Mutating a minibinder against an Acidihalobacter phospholipase/carboxylesterase/thioesterase domain protein

The target is a phospholipase/carboxylesterase/thioesterase domain-containing protein from Acidihalobacter.

Target sequence: MPPDTLDCLENGARTPRHTLVWLHGLGADGHDLSTFAGLLLPEMSGVLRQVFPHAPYRHIALWGGETRAWYGFDSLEFGTSEHAADIDESVALIREVLERERRMLPPDGRLILGGFSQGGVIALAAGLAGDIRIDGIVALSTYLWGEVPDKHHALPVFMAHGTDDPVIPLALARSSVGRLRQAGIDVDWSEYPMQHQICDTEMVDLARWLRARLVAPPEPSTGG

Starting minibinder: GLSRENQLLIVRLKFLRMQFGYAIMRVYEKYKGDAKKYHKELEKTYKEFMKELDEIASQFKFDSEEEKKQYEEIVKKHKDKMDKQYEQLKKMVQ

Folding the sequences together gives this model.
């Protein structure tokens, strides 16, 4: 039985205007993206909430036993061997997080779902499913698993990848961008001279993209 | 609070640990049929990642002995995770 809700690390504003949800990679936990995320938009700390769900524990023999993972897989040939039931389960868990976070935001508040590696697969799958309104997807060092749903929101997507990534081949990421664009999705795509990681230039570009998606708070009314 | 430079080093450390996990899984998949080569390549991979971990650890800057111990604890936590995974993969091939 999967858990009904995920434990999350939560940072930032307690009454937020905007929320970013970050999904970590295989063998990590919610803490692993918190330092990176904290560096993106320091000027928005007063209005920005950041949420870092911890993936369930799964037995991954190749990883050395039980570890936090969004899904299992049979080989390192990604795109073909992933356990579809695990992906479905993780998508359902993240949709519960998104629903909770949407309820905490004002009606015009922005909710963005991001992820790295395995977390990026889930961010794309959950974000494109379309049953919880979100305002953008960040999919880093990752790929598109499965098909783009027939009915999906026209969401802005930021995708980035290392040209020297030895884990997720650049060709798989490029193919994923192509498939998303062919489905009508607006993908802002960047490649960096790096491996399976997030580099400083990528962080600058991502911060710029996020600012464009996050509406500055309106000035308070003076009682008119 | 932590300087931006030290925060970026923590980010590098976290990604190094994740990269290590994938690197030794790849050694297992590629070399599991040849035990001598498997253990040679696993040890080589471990040493390469420990060299980079030491390089990252050497770049932290701190103003007190308490800060130094804080960073040493962070590095040790990540090294311990890498060591645990390394030892488990060593046992997977005889």
């Amino acid at each position: 039985m999967p858990p009904d809700t995920l434990d999350c690390l939560e940072n930032g504003a307690r009454t937020p205007r905007h929320t970013l949800v970050w999904l970590h990679g295989l063998g990590a936990d919610g803490h692993d993206l918190s330092t990176f995320a904290g560096l993106l938009l320091p000027e928005m700390s007063g209005v920005l909430r950041q949420v870092f769900p911890h993936a369930p524990y799964r037995h991954i023999a190749l990883w050395g036993g039980e570890t936090r993972a969004w899904y299992g897989f049979d080989s390192l040939e990604f795109g073909t061997s992933e356990h579809a039931a695990d992906i479905d389960e993780s998508v359902a868990l993240i949709r519960e997080v998104l629903e909770r976070e949407r309820r905490m935001l004002p009606p015009d508040g922005r909710l963005i779902l991001g992820g790295f590696s395995q977390g990026g697969v889930i961010a794309l799958a959950a974000g494109l499913a379309g049953d919880i309104r979100i305002d953008g997807i960040v999919a880093l060092s990752t790929y598109l698993w499965g098909e783009v749903p027939d009915k999906h929101h026209a969401l802005p997507v930021f995708m980035a990848h290392g040209t020297d990534d030895p884990v997720i081949p650049l060709a798989l990421a490029r193919s994923s961008v192509g498939r998303l664009r062919q489905a009508g999705i607006d993908v802002d795509w960047s490649e960096y001279p790096m491996q399976h990681q997030i580099c400083d230039t990528e962080m600058v570009d991502l911060a710029r993209w996020l600012r464009a998606r996050l509406v500055a708070p309106p000035e308070p009314s003076t009682g008119g | 609070g932590l300087s931006r430079e030290n925060q970026l080093l923590i980010v590098r450390l976290k990604f190094l640990r994740m990269q290590f996990g994938y690197a030794i899984m790849r050694v297992y998949e590629k070399y599991k049929g040849d035990a001598k080569k498997y253990h040679k390549e696993l040890e080589k991979t471990y040493k390469e990642f420990m060299k980079e971990l030491d390089e990252i650890a050497s770049q932290f800057k701190f103003d007190s002995e308490e800060e130094k111990k804080q960073y040493e604890e962070i590095v040790k936590k990540h090294k311990d995770k890498m060591d645990k995974q390394y030892e488990q993969l060593k046992k997977m091939v005889q």

All structures and binding outcomes here are computed predictions, untested by experiment.

The first candidate, Q7Y/F15Y/L89V, was predicted to bind much more weakly than the start. On the binder's first helix, Tyr7 gained a backbone hydrogen bond to target Phe36, and Tyr15 kept phenylalanine's contacts with target Phe116, Gln197 and Ile198. Val89, on the third helix, stayed peripheral. However, the binder's Leu8 lost target Leu39 and Met203, so the added bulk may have unsettled that end of the first helix.

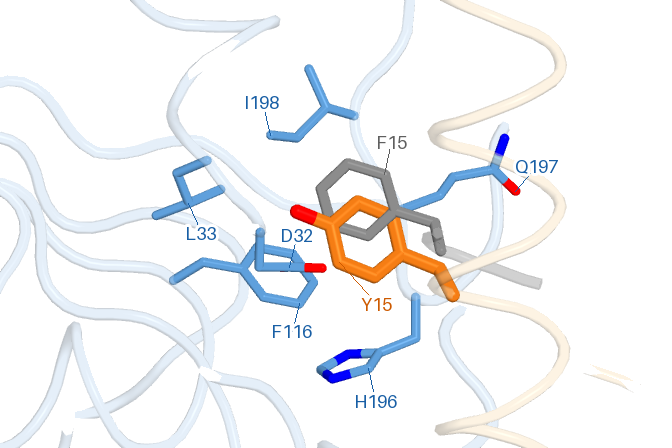
F15Y near target Phe116, His196, Gln197 and Ile198, with the old side chain gray, the new one orange and target residues blue. Here and below, any dashes link polar atoms that lie close in one sampled model; the text goes by what most predictions agree on, which may be fewer bonds.

L8K/E29F/L89N also had a negative predicted effect. Lys8 gave up leucine's hold on target Leu39 and Met203, greasy partners that offer little to a charge. Phe29 spread over target Leu62, Asp74, Ser75 and Leu76 but lost glutamate's hydrogen bond to the Leu76 backbone. A new bond from Asn89 to the target's Leu62 backbone apparently did not compensate.

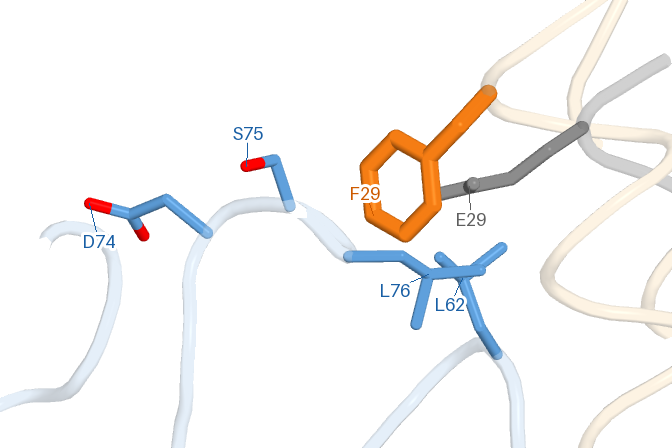
E29F beside target Leu62, Asp74, Ser75 and Leu76.

With L8S/I10R, predicted binding was far weaker. The small, polar Ser8 only grazed target Leu39 and Asp200, and Arg10 found no lasting partner where isoleucine had brushed target Thr35. Since Ile10 had contributed little contact, the lost leucine seems the likelier cause.

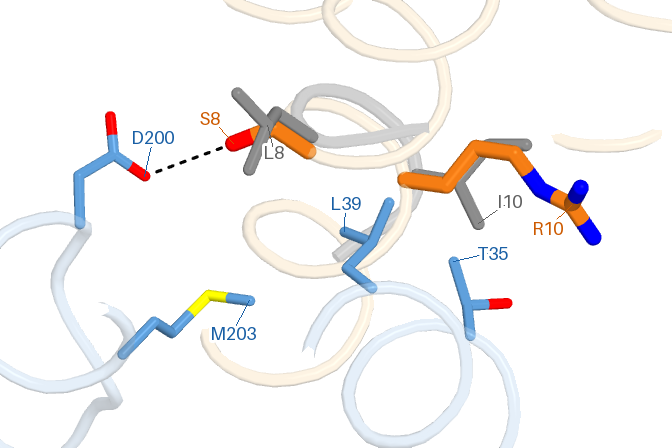
L8S and I10R with target Thr35, Leu39, Asp200 and Met203.

K14E/F15E left predicted binding essentially unchanged. Glu14 lost lysine's hydrogen bonds to target His31 and Thr35 and put a negative charge beside target Asp32. Glu15 let go of target Phe116 but hydrogen-bonded to the Ile198 backbone. That bond may have offset some losses, though the contacts do not really explain why so drastic a change was tolerated.

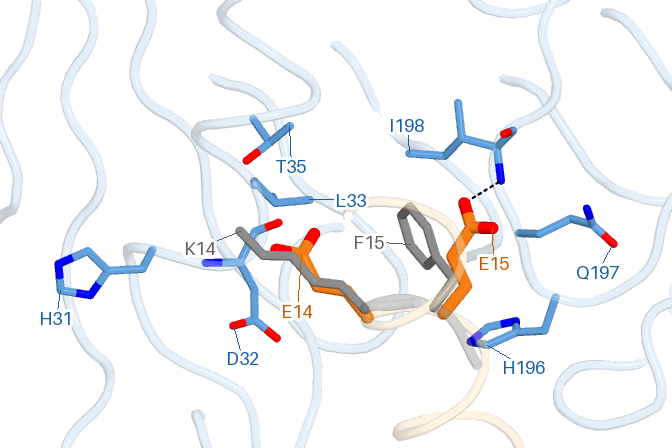
K14E and F15E among target His31, Asp32, Thr35, Gln197 and Ile198.

F15L/Q19I was predicted to bind much more weakly. Leu15 reached the same target residues as phenylalanine, while Ile19 still touched target His196 but could not replace glutamine's hydrogen bond to its backbone. The salt bridge from binder Arg17 to target Asp32 also disappeared, suggesting that the effects spread along the helix.

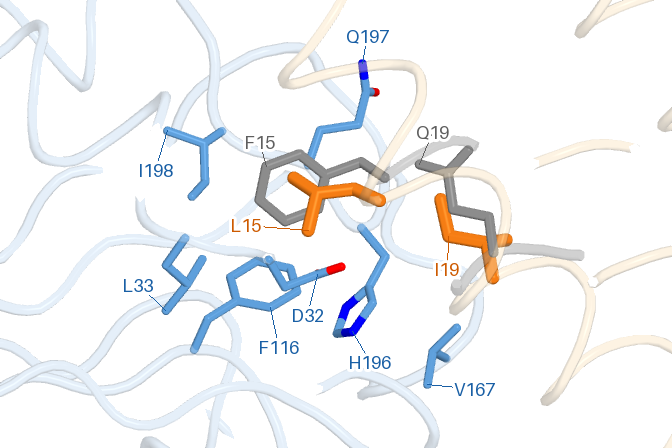
F15L and Q19I near target Phe116, His196, Gln197 and Ile198.

The predicted effect of L8H/F15M was strongly negative. His8 kept target Leu39 and traded Met203 for a hydrogen bond to Asp200, while Met15 retained phenylalanine's partners. Poorer hydrophobic cover at position 8 is a possible reason, but such modest contact changes hardly account for the size of the drop.

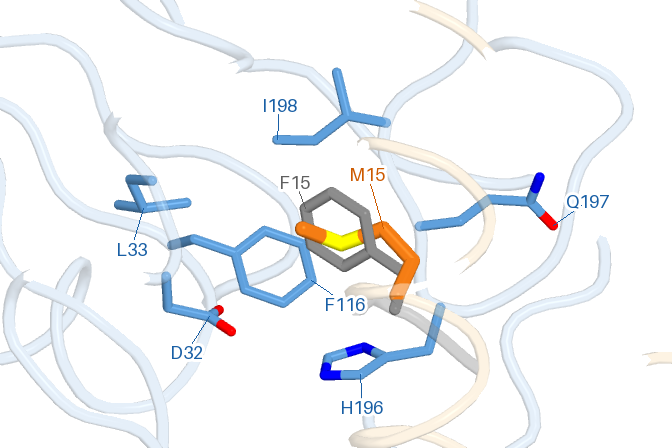
F15M beside target Phe116, His196, Gln197 and Ile198.

Q19E/Y22G/M25Y was predicted to bind far more weakly, and the binder could not be placed reliably on the target. In the starting design, Tyr22 lay among target Leu26, Trp63, Phe78, Val167 and His196, and Met25 met Leu62, Trp63, Phe73 and Leu76. Glycine removes the ring and tends to destabilize helices, so it plausibly did harm, though the new charge at 19 and the bulk at 25 may have too.

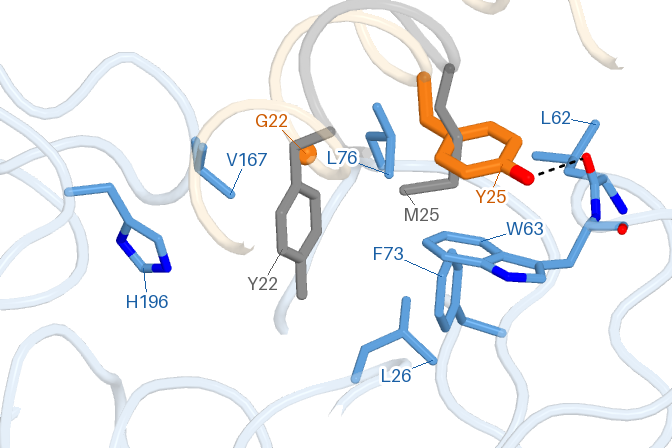
Y22G and M25Y with target Leu26, Leu62, Trp63, Leu76, Val167 and His196.

For R4Q/M25F, the predicted effect was large and negative. Neutral Gln4, near the start of the first helix, lost arginine's salt bridge to target Asp200. Phe25 kept methionine's partners and added target Ser75, but the binder's Gln85 lost its bond to the target's Trp63 backbone. Either the missing charge or a rigid ring in place of a flexible chain could be responsible.

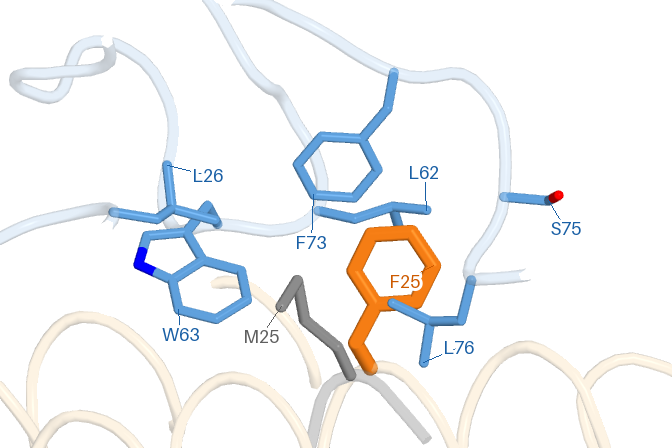
M25F against target Leu62, Trp63, Phe73, Ser75 and Leu76.

Q7F/L8M/K14R was predicted to bind more weakly. Phe7 shifted from target Leu39 to Thr35, and Met8 made only glancing contacts. Arg14 kept the bond to the target's His31 backbone but lost the one to Thr35. Binder Val11 also left target Phe36 and the Arg17 salt bridge broke, consistent with a looser fit along this stretch.

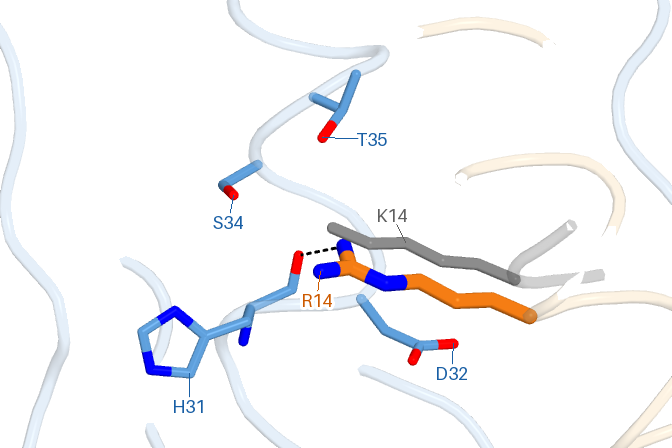
K14R near target His31, Asp32, Ser34 and Thr35.

Q19M/R26K was predicted to bind more tightly and became the best design so far. Met19 gave up the backbone bond to target His196 but lay against both Gln195 and His196. Lys26, further along the first helix, preserved arginine's bond to the target's Pro166 backbone and also touched Leu76. Binder Met92 gained target Gly64, while Gln85 lost its bond to target Trp63. Long, flexible side chains may fit these loops well, but neither mutation was tested alone.

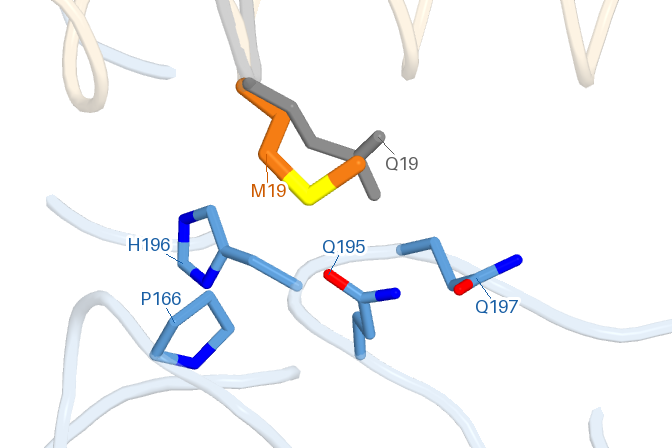
Q19M beside target Pro166, Gln195, His196 and Gln197.

Built on that design, F15Y/M19Y had a strongly negative predicted effect. Tyr15 kept only target Gln197, losing Leu33, Phe116 and Ile198, and Tyr19 moved from target Gln195 and His196 to Pro166 and Val167. Two bulky rings a helical turn apart may have been too much for this surface.

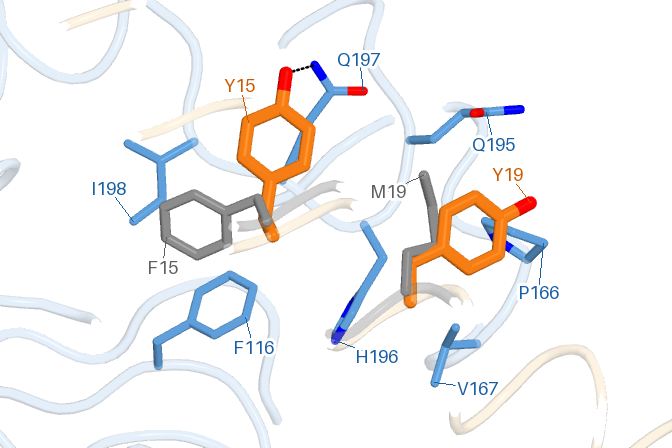
F15Y and M19Y with target Phe116, Pro166, Val167, His196 and Ile198.

The predicted effect of M19R/G21N/K32G was positive, making it the best design so far, with Lys26 carried along. Arg19 stayed against target His196. Asn21 rested on target Trp63, which glycine had scarcely reached, and the binder's Gln85 now hydrogen-bonded to both the backbone and side chain of that tryptophan. The binder's loop position 32 had no lasting target contact before or after. Better engagement of Trp63 is a reasonable explanation, although the three mutations cannot be separated.

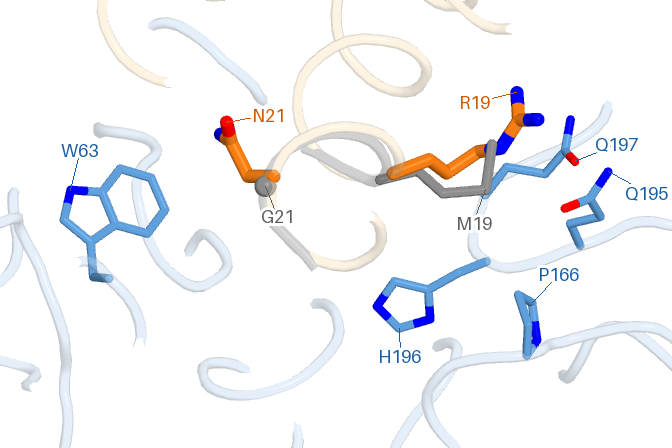
M19R and G21N near target Trp63, Gln195 and His196.

Y22F/L89H was predicted to bind about as well as the best design so far and was not kept. Phe22 retained tyrosine's contacts with target Leu26, Leu76, Phe78, Val167 and His196, suggesting that the ring matters more than the hydroxyl. His89 met target Trp63 and bonded to the Leu62 backbone, where leucine had been marginal, without evident benefit.

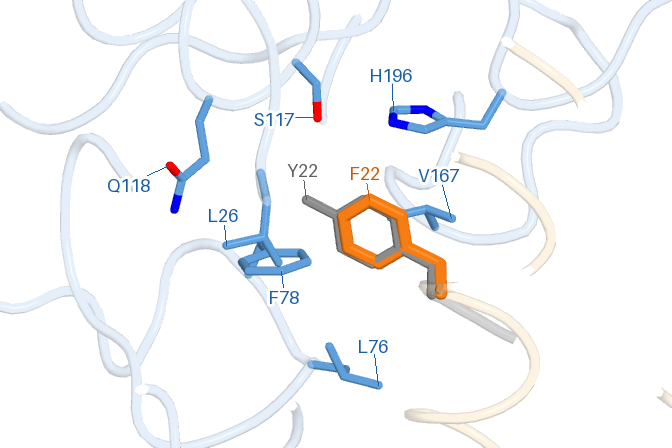
Y22F among target Leu26, Leu76, Phe78, Val167 and His196.

Q7F/M25L/E29Q had a negative predicted effect. Phe7 added target Thr35 to its Leu39 contact, but Leu25 kept only target Leu62 and Trp63, losing Leu26 and Leu76. Gln29 preserved the bond to the target's Leu76 backbone while exchanging Leu62 for Ser75. Branched leucine may lack the reach that let methionine span this hydrophobic patch.

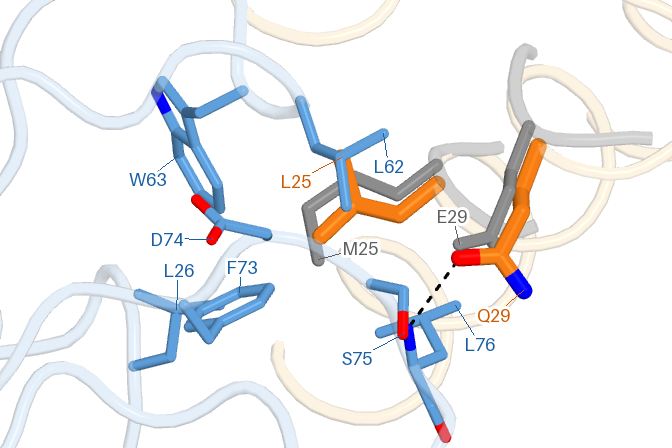
M25L and E29Q with target Leu26, Leu62, Trp63, Ser75 and Leu76.

K14Y/E29Y made no appreciable difference to predicted binding and was set aside. Tyr14 replaced lysine's hydrogen bonds with one to the target's Gly25 backbone and lay against Ala28, Asp32 and Leu33. Tyr29 covered target Leu62, Ser75 and Leu76 without glutamate's backbone bond, and binder Lys26 lost its bond to target Pro166. New packing may have roughly balanced the lost polar contacts.

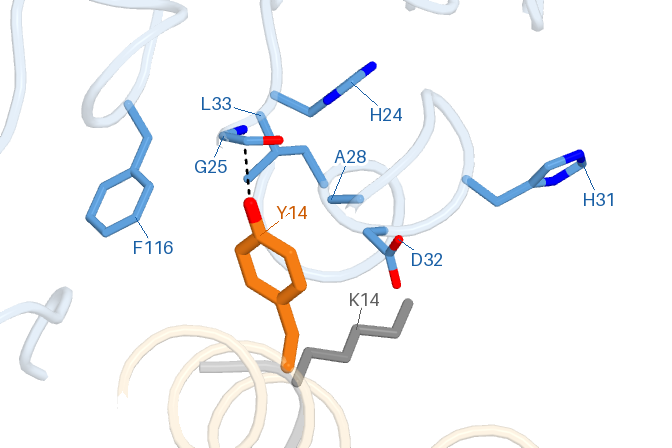
K14Y near target Gly25, Ala28, His31, Asp32 and Leu33.

V11E/F15I/R19F was predicted to bind much more weakly. Glu11 lost valine's snug contact with target Thr35 and Phe36, Ile15 reached only target Gln197, and Phe19 sat against target Gln195 and His196. Binder Gln7 and Leu8 both left target Leu39, so a charge at the hydrophobic position 11 may have helped loosen this end of the helix.

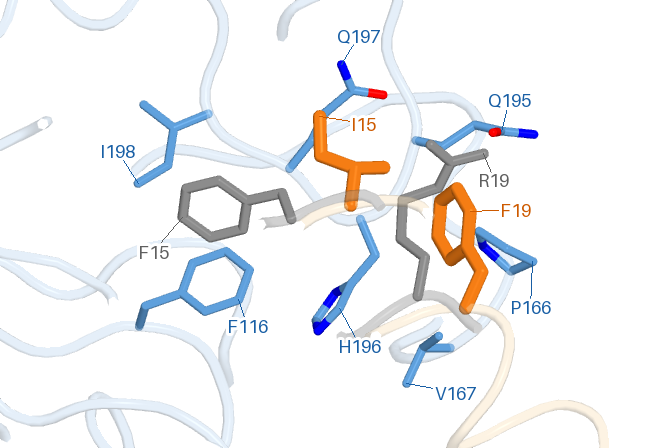
F15I and R19F beside target Phe116, Gln195, His196, Gln197 and Ile198.

With R19Q/M25E/M92S, predicted binding was far weaker, and no trustworthy arrangement of the complex emerged. The replaced residues had touched target His196 (Arg19), the patch around Leu62 and Trp63 (Met25), and Gly64 (Met92). Glutamine at 19 had been accommodated in the starting design, so suspicion falls more on Glu25, a charge facing hydrophobic residues, though Ser92 may have contributed.

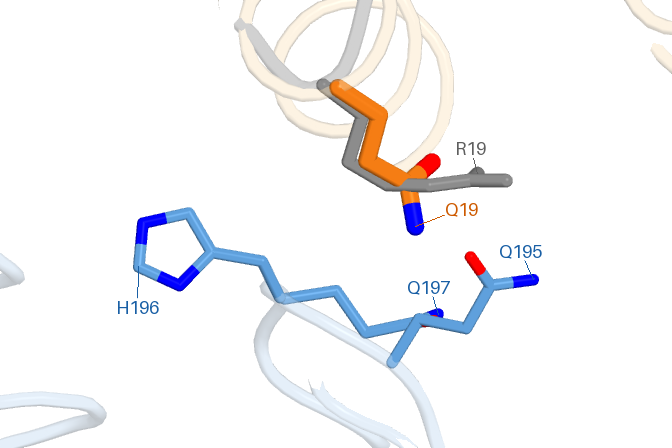
R19Q, laid onto the earlier design's pose, with target Gln195, His196 and Gln197.

F15A/Y28I/M92W was predicted to bind more weakly. Ala15 was too short to keep target Phe116 and Ile198, while Ile28, late in the first helix, preserved tyrosine's contact with target Leu62. Trp92 only skimmed target Gly64, which the binder's Gln88 also lost. The cost could have come from either helix.

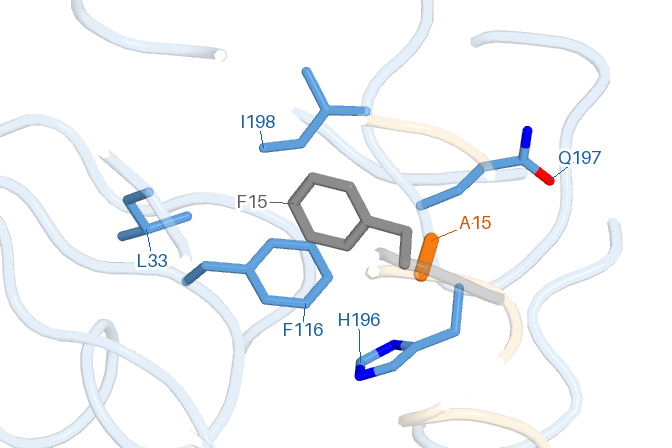
F15A near target Leu33, Phe116, Gln197 and Ile198.

The best design overall therefore carried Q19R/G21N/R26K/K32G relative to the start. It was predicted to bind more tightly than the starting minibinder, with a confidently modelled interface.

Final minibinder: GLSRENQLLIVRLKFLRMRFNYAIMKVYEKYGGDAKKYHKELEKTYKEFMKELDEIASQFKFDSEEEKKQYEEIVKKHKDKMDKQYEQLKKMVQ

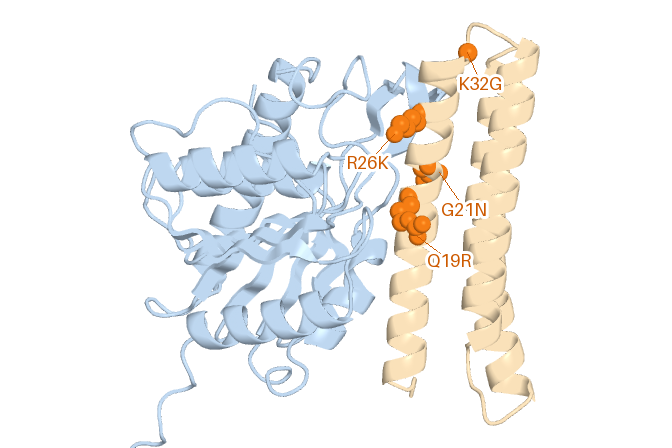
The final complex, with the target pale blue, the binder pale orange and side chains that differ from the start as orange spheres.

For this target, the predictions favor a first helix with a largely hydrophobic face. Binder Leu8 and Val11 cover target Leu39, Met203 and Phe36, an aromatic ring at 22 (tyrosine or phenylalanine) sits among target Leu26, Phe78 and Val167, and flexible Met25 spans target Leu62, Trp63 and Leu76. Phenylalanine is the safest choice at 15, against target Phe116 and Ile198, although glutamate was tolerated alongside Glu14.

Around that core, the predictions favor long, unbranched methionine or arginine at 19 beside target His196, Lys26 at the target's Pro166 backbone, and Asn21 and third-helix Gln85 at target Trp63. Binder Arg17 pairs with target Asp32, while positions 14, 29 and 89 accepted some quite different side chains. The changes to avoid are those seen only in candidates with weaker predicted binding: replacing Leu8 or Met25, a charge at 11, glycine at 22, and aromatic rings at 7 or 19. Because mutations always came in groups, these preferences remain inferences about individual positions.